Biochemist: The target is a bacterial 4Fe-4S ferredoxin-type domain-containing protein.

Target sequence: MPSKMALVDYKRCHPEKCNSGVCAAALACSHKLLKQEAPYEIPMTDPFLCQGCGDCVRACPLKAIKIVKM

Starting minibinder: SYALEFKKLYKEFQKLIKQLEKLVKKLKKKDKDLAKNYEEMIENLREQAKIMKKMQKEAKSESKEKRIIRMMEKFVKQQQLIVKAMQKKLQ

Structural biologist: Nothing here is measured in a lab; the structures and the effects on binding all come from computer prediction.

Biochemist: With K to H at position 74, would you call the binder stronger or weaker?

Structural biologist: Neither; predicted binding is comparable. On the binder's third helix, K74 forms a salt bridge with target E37, whereas histidine hydrogen-bonds to target D46. One polar contact may simply offset the other, and the starting design remains the baseline.

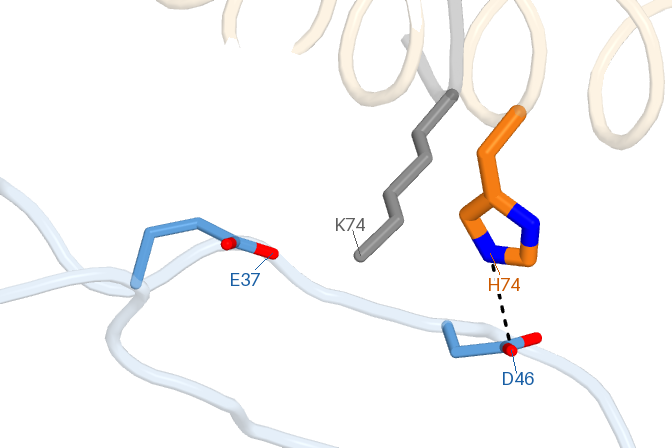
K to H at position 74 beside target E37 and D46, with the old side chain gray, the new one orange and target residues blue. In every panel, a dashed line is a polar contact in that particular model; some don't hold up in repeat predictions, and the text doesn't count them.

Biochemist: What does K to I at position 89 do to binding?

Structural biologist: Predicted binding is about the same. Near the end of the third helix, lysine hydrogen-bonds to the backbone of target M70. Isoleucine's side chain cannot do that and only grazes M70, so the bond seems dispensable. The baseline stays.

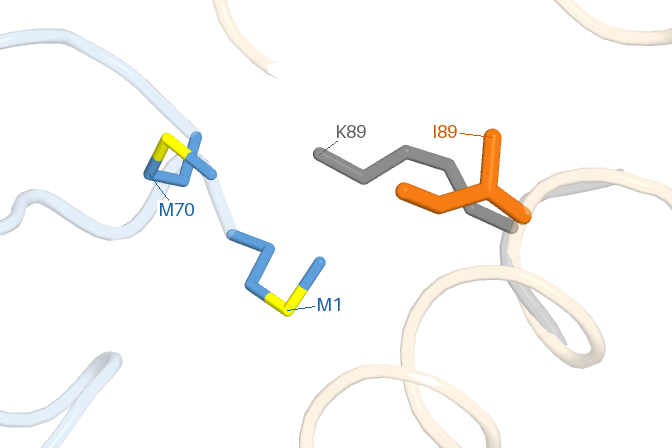
K to I at position 89, with target M1 and M70.

Biochemist: Does the variant with R to W at position 67 and F to P at position 75 lose affinity?

Structural biologist: Yes, it is predicted to, so both are dropped. Binder R67 lies against target E37 and A38 and forms a salt bridge with E41; tryptophan rests on Y40 and E41 without that charge pairing. Proline still touches target M44, as phenylalanine does, but tends to distort a helix. Either change could be responsible.

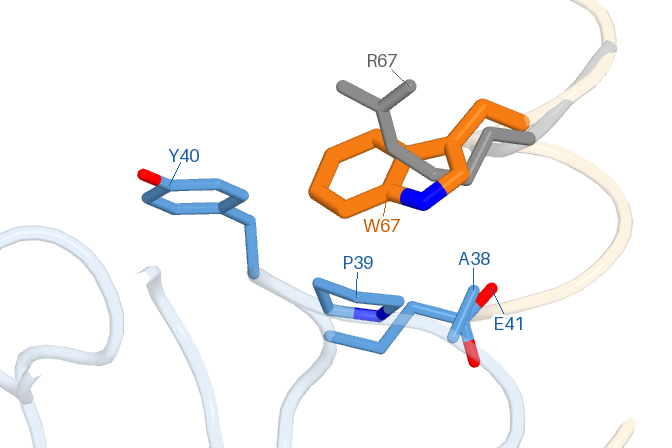
R to W at position 67, with the old binder laid onto the new pose and target A38, P39, Y40 and E41.

Biochemist: Would Y to A at position 38 with M to W at position 41 make a stronger or weaker binder?

Structural biologist: Weaker, by prediction, and neither is kept. Both sit on the second helix. Tyrosine packs against target M70 and hydrogen-bonds to its backbone, while alanine hardly reaches it. Tryptophan keeps methionine's contacts with target M5, L7 and M70. Losing the tyrosine may hurt, as may the rigid tryptophan's bulk.

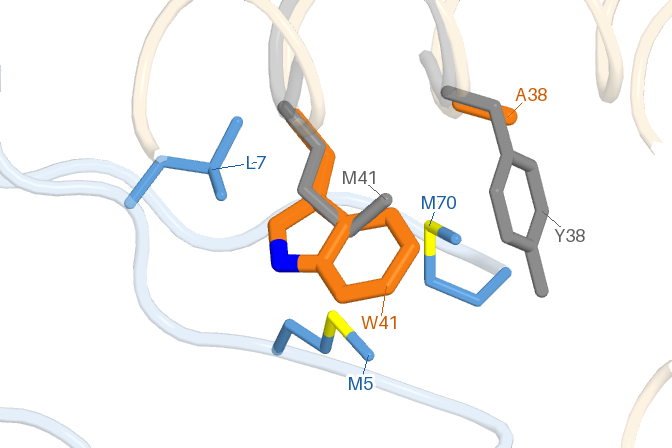
M to W at position 41 and Y to A at position 38, with target M5, L7 and M70.

Biochemist: What is the consequence of I to L at position 82?

Structural biologist: Essentially none for predicted binding, so isoleucine stays. It contacts P47 in a target loop, and leucine reaches both P47 and F48. This nonpolar spot apparently accepts either shape.

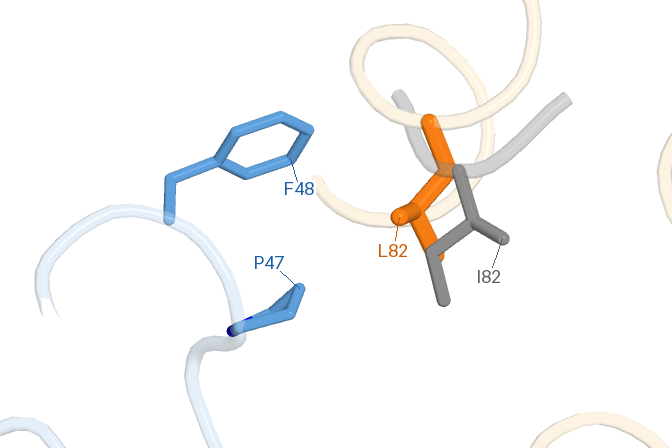
I to L at position 82, with target P47 and F48.

Biochemist: Is affinity lost with M to I at position 41 and L to F at position 81?

Structural biologist: No, it gains predicted affinity, and this becomes the baseline. Isoleucine keeps target M5 and L7 but trades M70 for V68, so all its partners lie on strands. On the third helix, leucine contacts only target F48, while phenylalanine covers P47 too. Better hydrophobic fit is plausible at both sites, though their shares cannot be separated.

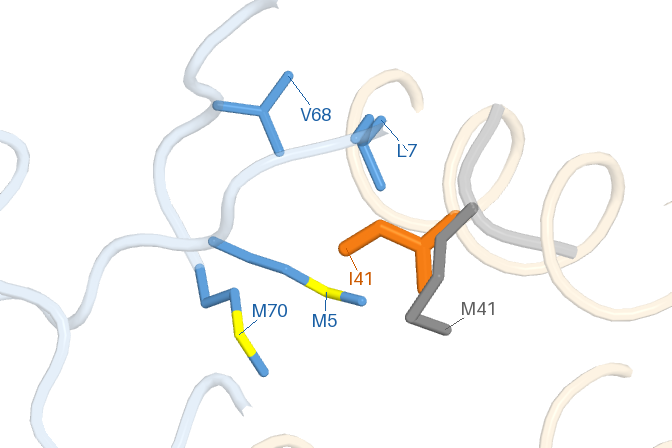
M to I at position 41, with target M5, L7, V68 and M70.

Biochemist: On this baseline, would K to H at position 74 give stronger or weaker binding?

Structural biologist: Stronger, in the prediction, and it is carried forward. Here the lysine pairs with target E37 but also sits near the like-charged target K35. Histidine, mostly neutral, packs against target M44 and hydrogen-bonds to the T45 backbone. Those contacts and relief from repulsion may explain the gain. The same substitution makes no clear difference in the starting design, so context matters.

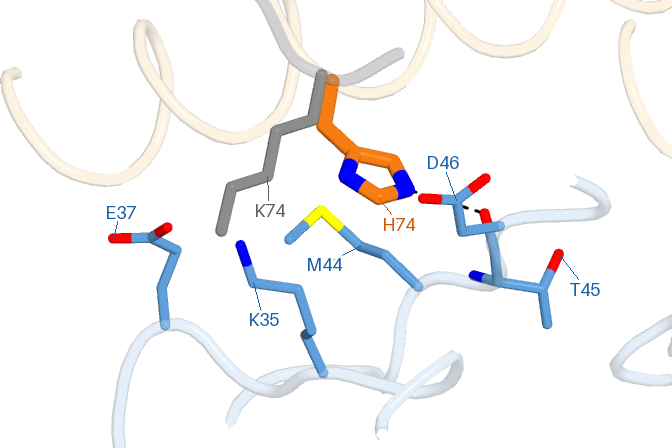
K to H at position 74, with target K35, E37, M44, T45 and D46.

Biochemist: How do K to H at position 64 and H to F at position 74 affect binding?

Structural biologist: Predicted binding is about unchanged, so the baseline stands. Binder K64 forms a salt bridge with target E41, which histidine scarcely touches. At position 74, phenylalanine gives up the backbone hydrogen bond but lies against target K35, M44, T45 and D46. Broader packing may compensate for the lost polar contacts.

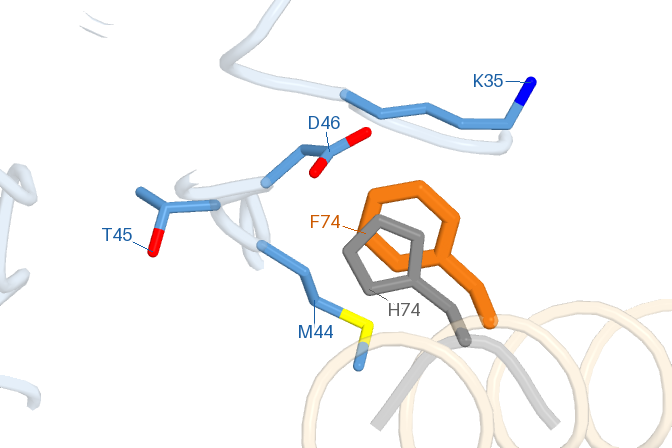
H to F at position 74, with target K35, M44, T45 and D46.

Biochemist: Does R to M at position 70 cost affinity?

Structural biologist: Yes, predicted affinity falls, and arginine stays. From the third helix, it both packs against target E37 and forms a salt bridge with it. Methionine keeps only the packing, which suggests that the charge matters.

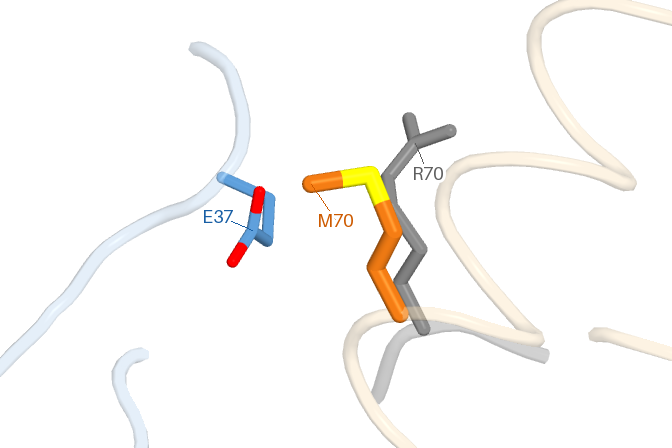
R to M at position 70, with target E37.

Biochemist: Would you expect E to I at position 40 to strengthen or weaken binding?

Structural biologist: It strengthens predicted binding and joins the baseline. On the second helix, glutamate contacts target L7 and K66, forming a salt bridge with the latter, while isoleucine only brushes both. The contacts don't explain the gain. Perhaps a charge beside the nonpolar L7 costs more than the bridge returns.

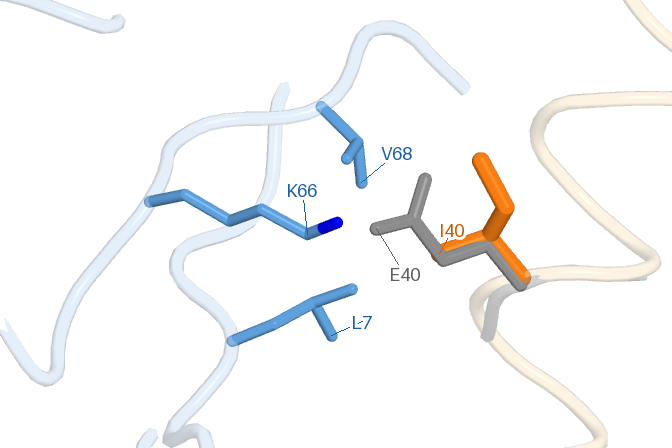
E to I at position 40, with target L7, K66 and V68.

Biochemist: What follows from K to R at both positions 7 and 89?

Structural biologist: No clear change in predicted binding, and neither is kept. Position 7, on the first helix, has no steady target contact with either residue. Binder K89 now only skims target P2 and M70; arginine packs against P2 and hydrogen-bonds to the M70 backbone. Again, that bond seems to matter little.

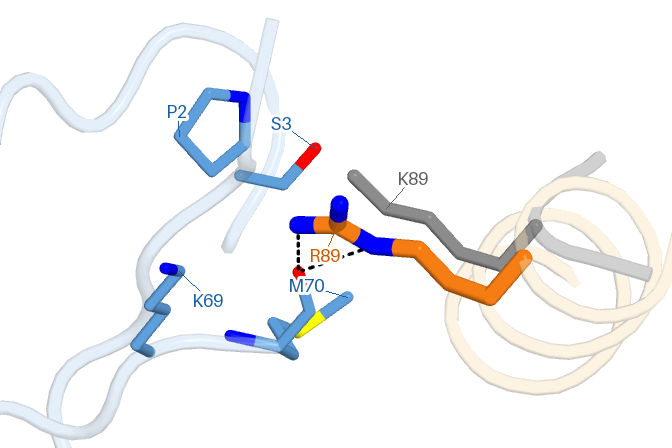
K to R at position 89, with target P2, S3, K69 and M70.

Biochemist: Does the variant with K to R at position 15 and M to K at position 71 lose affinity?

Structural biologist: Yes, the predicted loss is large, and the baseline stays. Position 15 makes no steady target contact before or after. Binder M71 nestles against target E37, I42 and M44. Lysine gains salt bridges to target E37 and E41 but loses I42, and the bridge from binder K64 to target E41 disappears, as does the hydrogen bond from binder Q48 to target Y10. I suspect a charge suits this partly hydrophobic site poorly, though the substitution isn't tested alone.

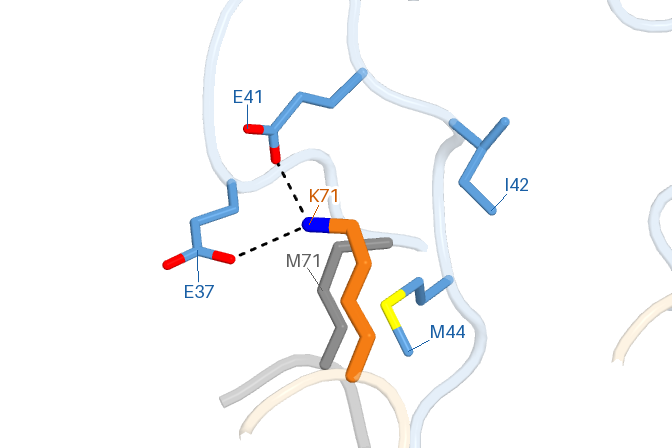
M to K at position 71, with target E37, E41, I42 and M44.

Biochemist: With K to Y at position 64 and I to R at position 82, is the binder stronger or weaker?

Structural biologist: Far weaker by prediction, so both are discarded. In the baseline, K64 pairs with target E41, and I82 now lies against target M5 and M70. The variant has no reliable modelled placement, so its contacts can't be read. A charge among those methionines could be costly, but the tyrosine may contribute too.

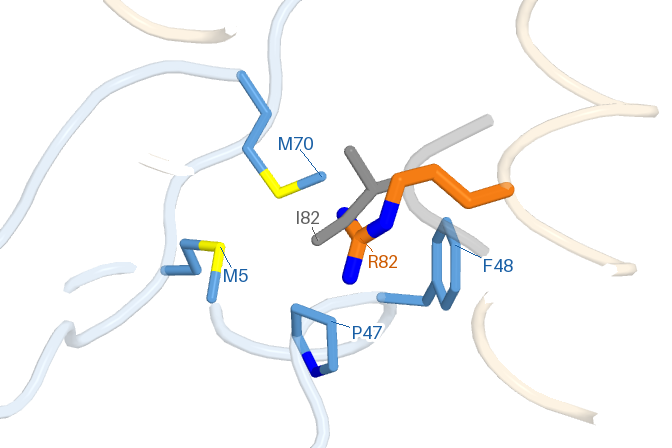
I to R at position 82, with target M5, P47, F48 and M70.

Biochemist: What effect does Q to M at position 78 have?

Structural biologist: Predicted binding becomes weaker, and glutamine stays. On the third helix, it touches target M5 and hydrogen-bonds to both the backbone and side chain of T45. Methionine packs against M5 and P47 but makes neither bond, and the extra nonpolar contact apparently cannot replace them.

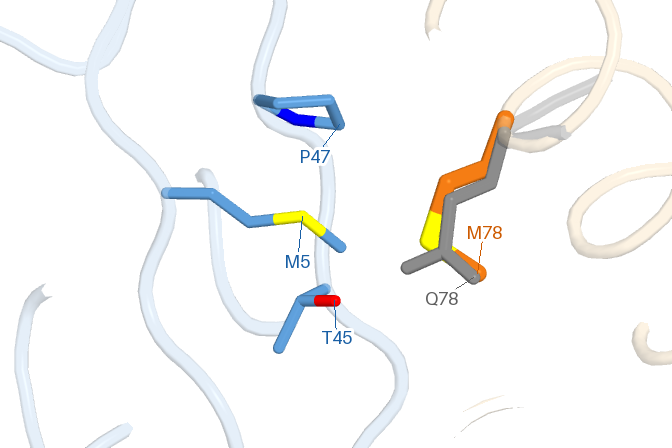
Q to M at position 78, with target M5, T45 and P47.

Biochemist: Is affinity lost with R to Y at position 70?

Structural biologist: Yes, according to the prediction, so arginine is retained. Tyrosine lies against target E37 and M44, but the salt bridge to E37 is gone. Methionine and tyrosine both keep some packing and both fare worse, which points to the positive charge.

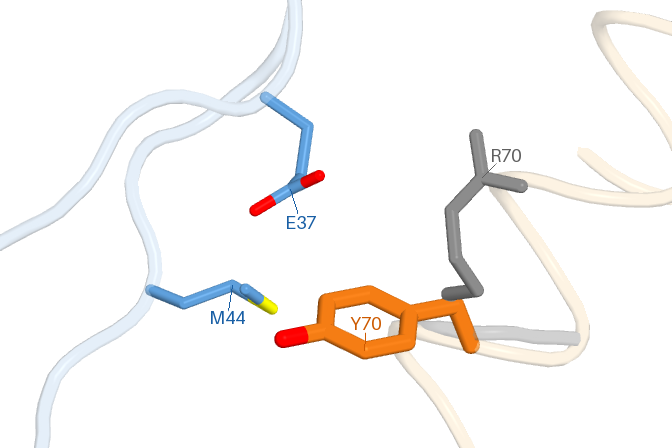
R to Y at position 70, with target E37 and M44.

Biochemist: Would N to M at position 44 with M to N at position 55 bind more strongly or more weakly?

Structural biologist: More weakly, as modelled, and neither is kept. On the second helix, N44 touches target L7 and hydrogen-bonds to the backbone of V8. Methionine contacts L7, V8 and Y10 without that bond. Position 55 only grazes target E41 either way, so the lost bond is the likelier cause, though it isn't isolated.

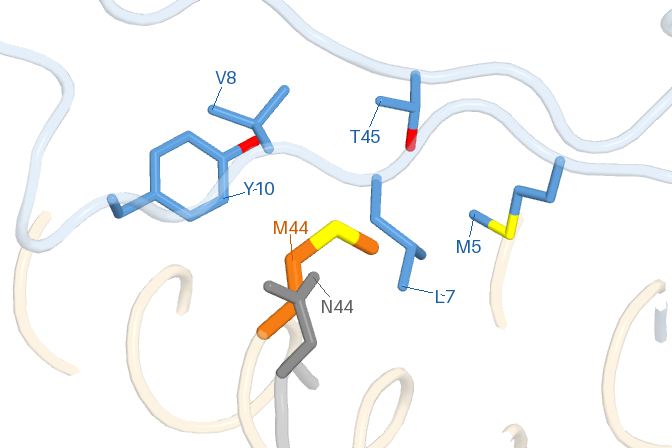
N to M at position 44, with target M5, L7, V8, Y10 and T45.

Biochemist: Which design is best overall?

Structural biologist: The one with E to I at position 40, M to I at position 41, K to H at position 74 and L to F at position 81. It is predicted to bind far better than the starting design, with a confidently modelled interface.

Final sequence: SYALEFKKLYKEFQKLIKQLEKLVKKLKKKDKDLAKNYEIIIENLREQAKIMKKMQKEAKSESKEKRIIRMMEHFVKQQQFIVKAMQKKLQ

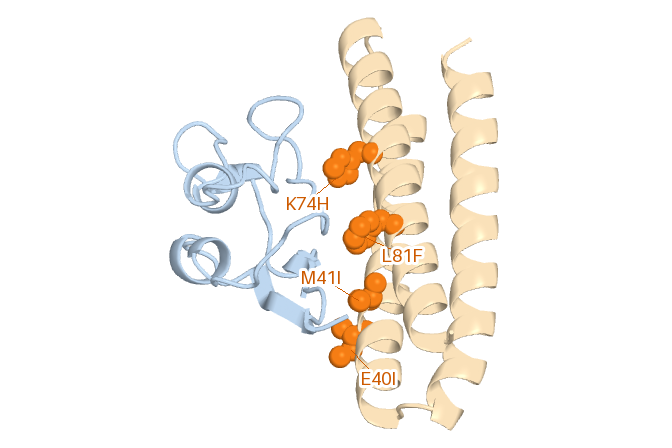
The final complex, with the target pale blue, the binder pale orange and side chains that differ from the start as orange spheres.

Biochemist: So what does this target want from a binder?

Structural biologist: The predictions favor a hydrophobic core across the binder's second and third helices. Binder I41 covers target M5, L7 and V68; F81 covers P47, F48 and M70; I82 meets M5 and M70; and M71 and F75 meet M44. Position 40 does better with isoleucine than glutamate.

Around that core, they favor hydrogen bonds to the target's backbone: binder Q78 and H74 to T45, N44 to V8, and Y38 to M70. The evidence is clearest for Q78, while position 74 may also accept phenylalanine. Binder N37 bonds to the backbone of target K69, and Q48 and I51 contact Y10, but those positions are untested.

Positive side chains suit the acidic loop, above all binder R70 against target E37, with R67 and K64 facing E41. The predictions argue against removing the charge at position 70 or the hydrogen bonds at position 78. From paired substitutions, they more tentatively argue against charges at positions 71 and 82, proline within the third helix, and trading polar anchors at positions 38 and 44 for nonpolar side chains.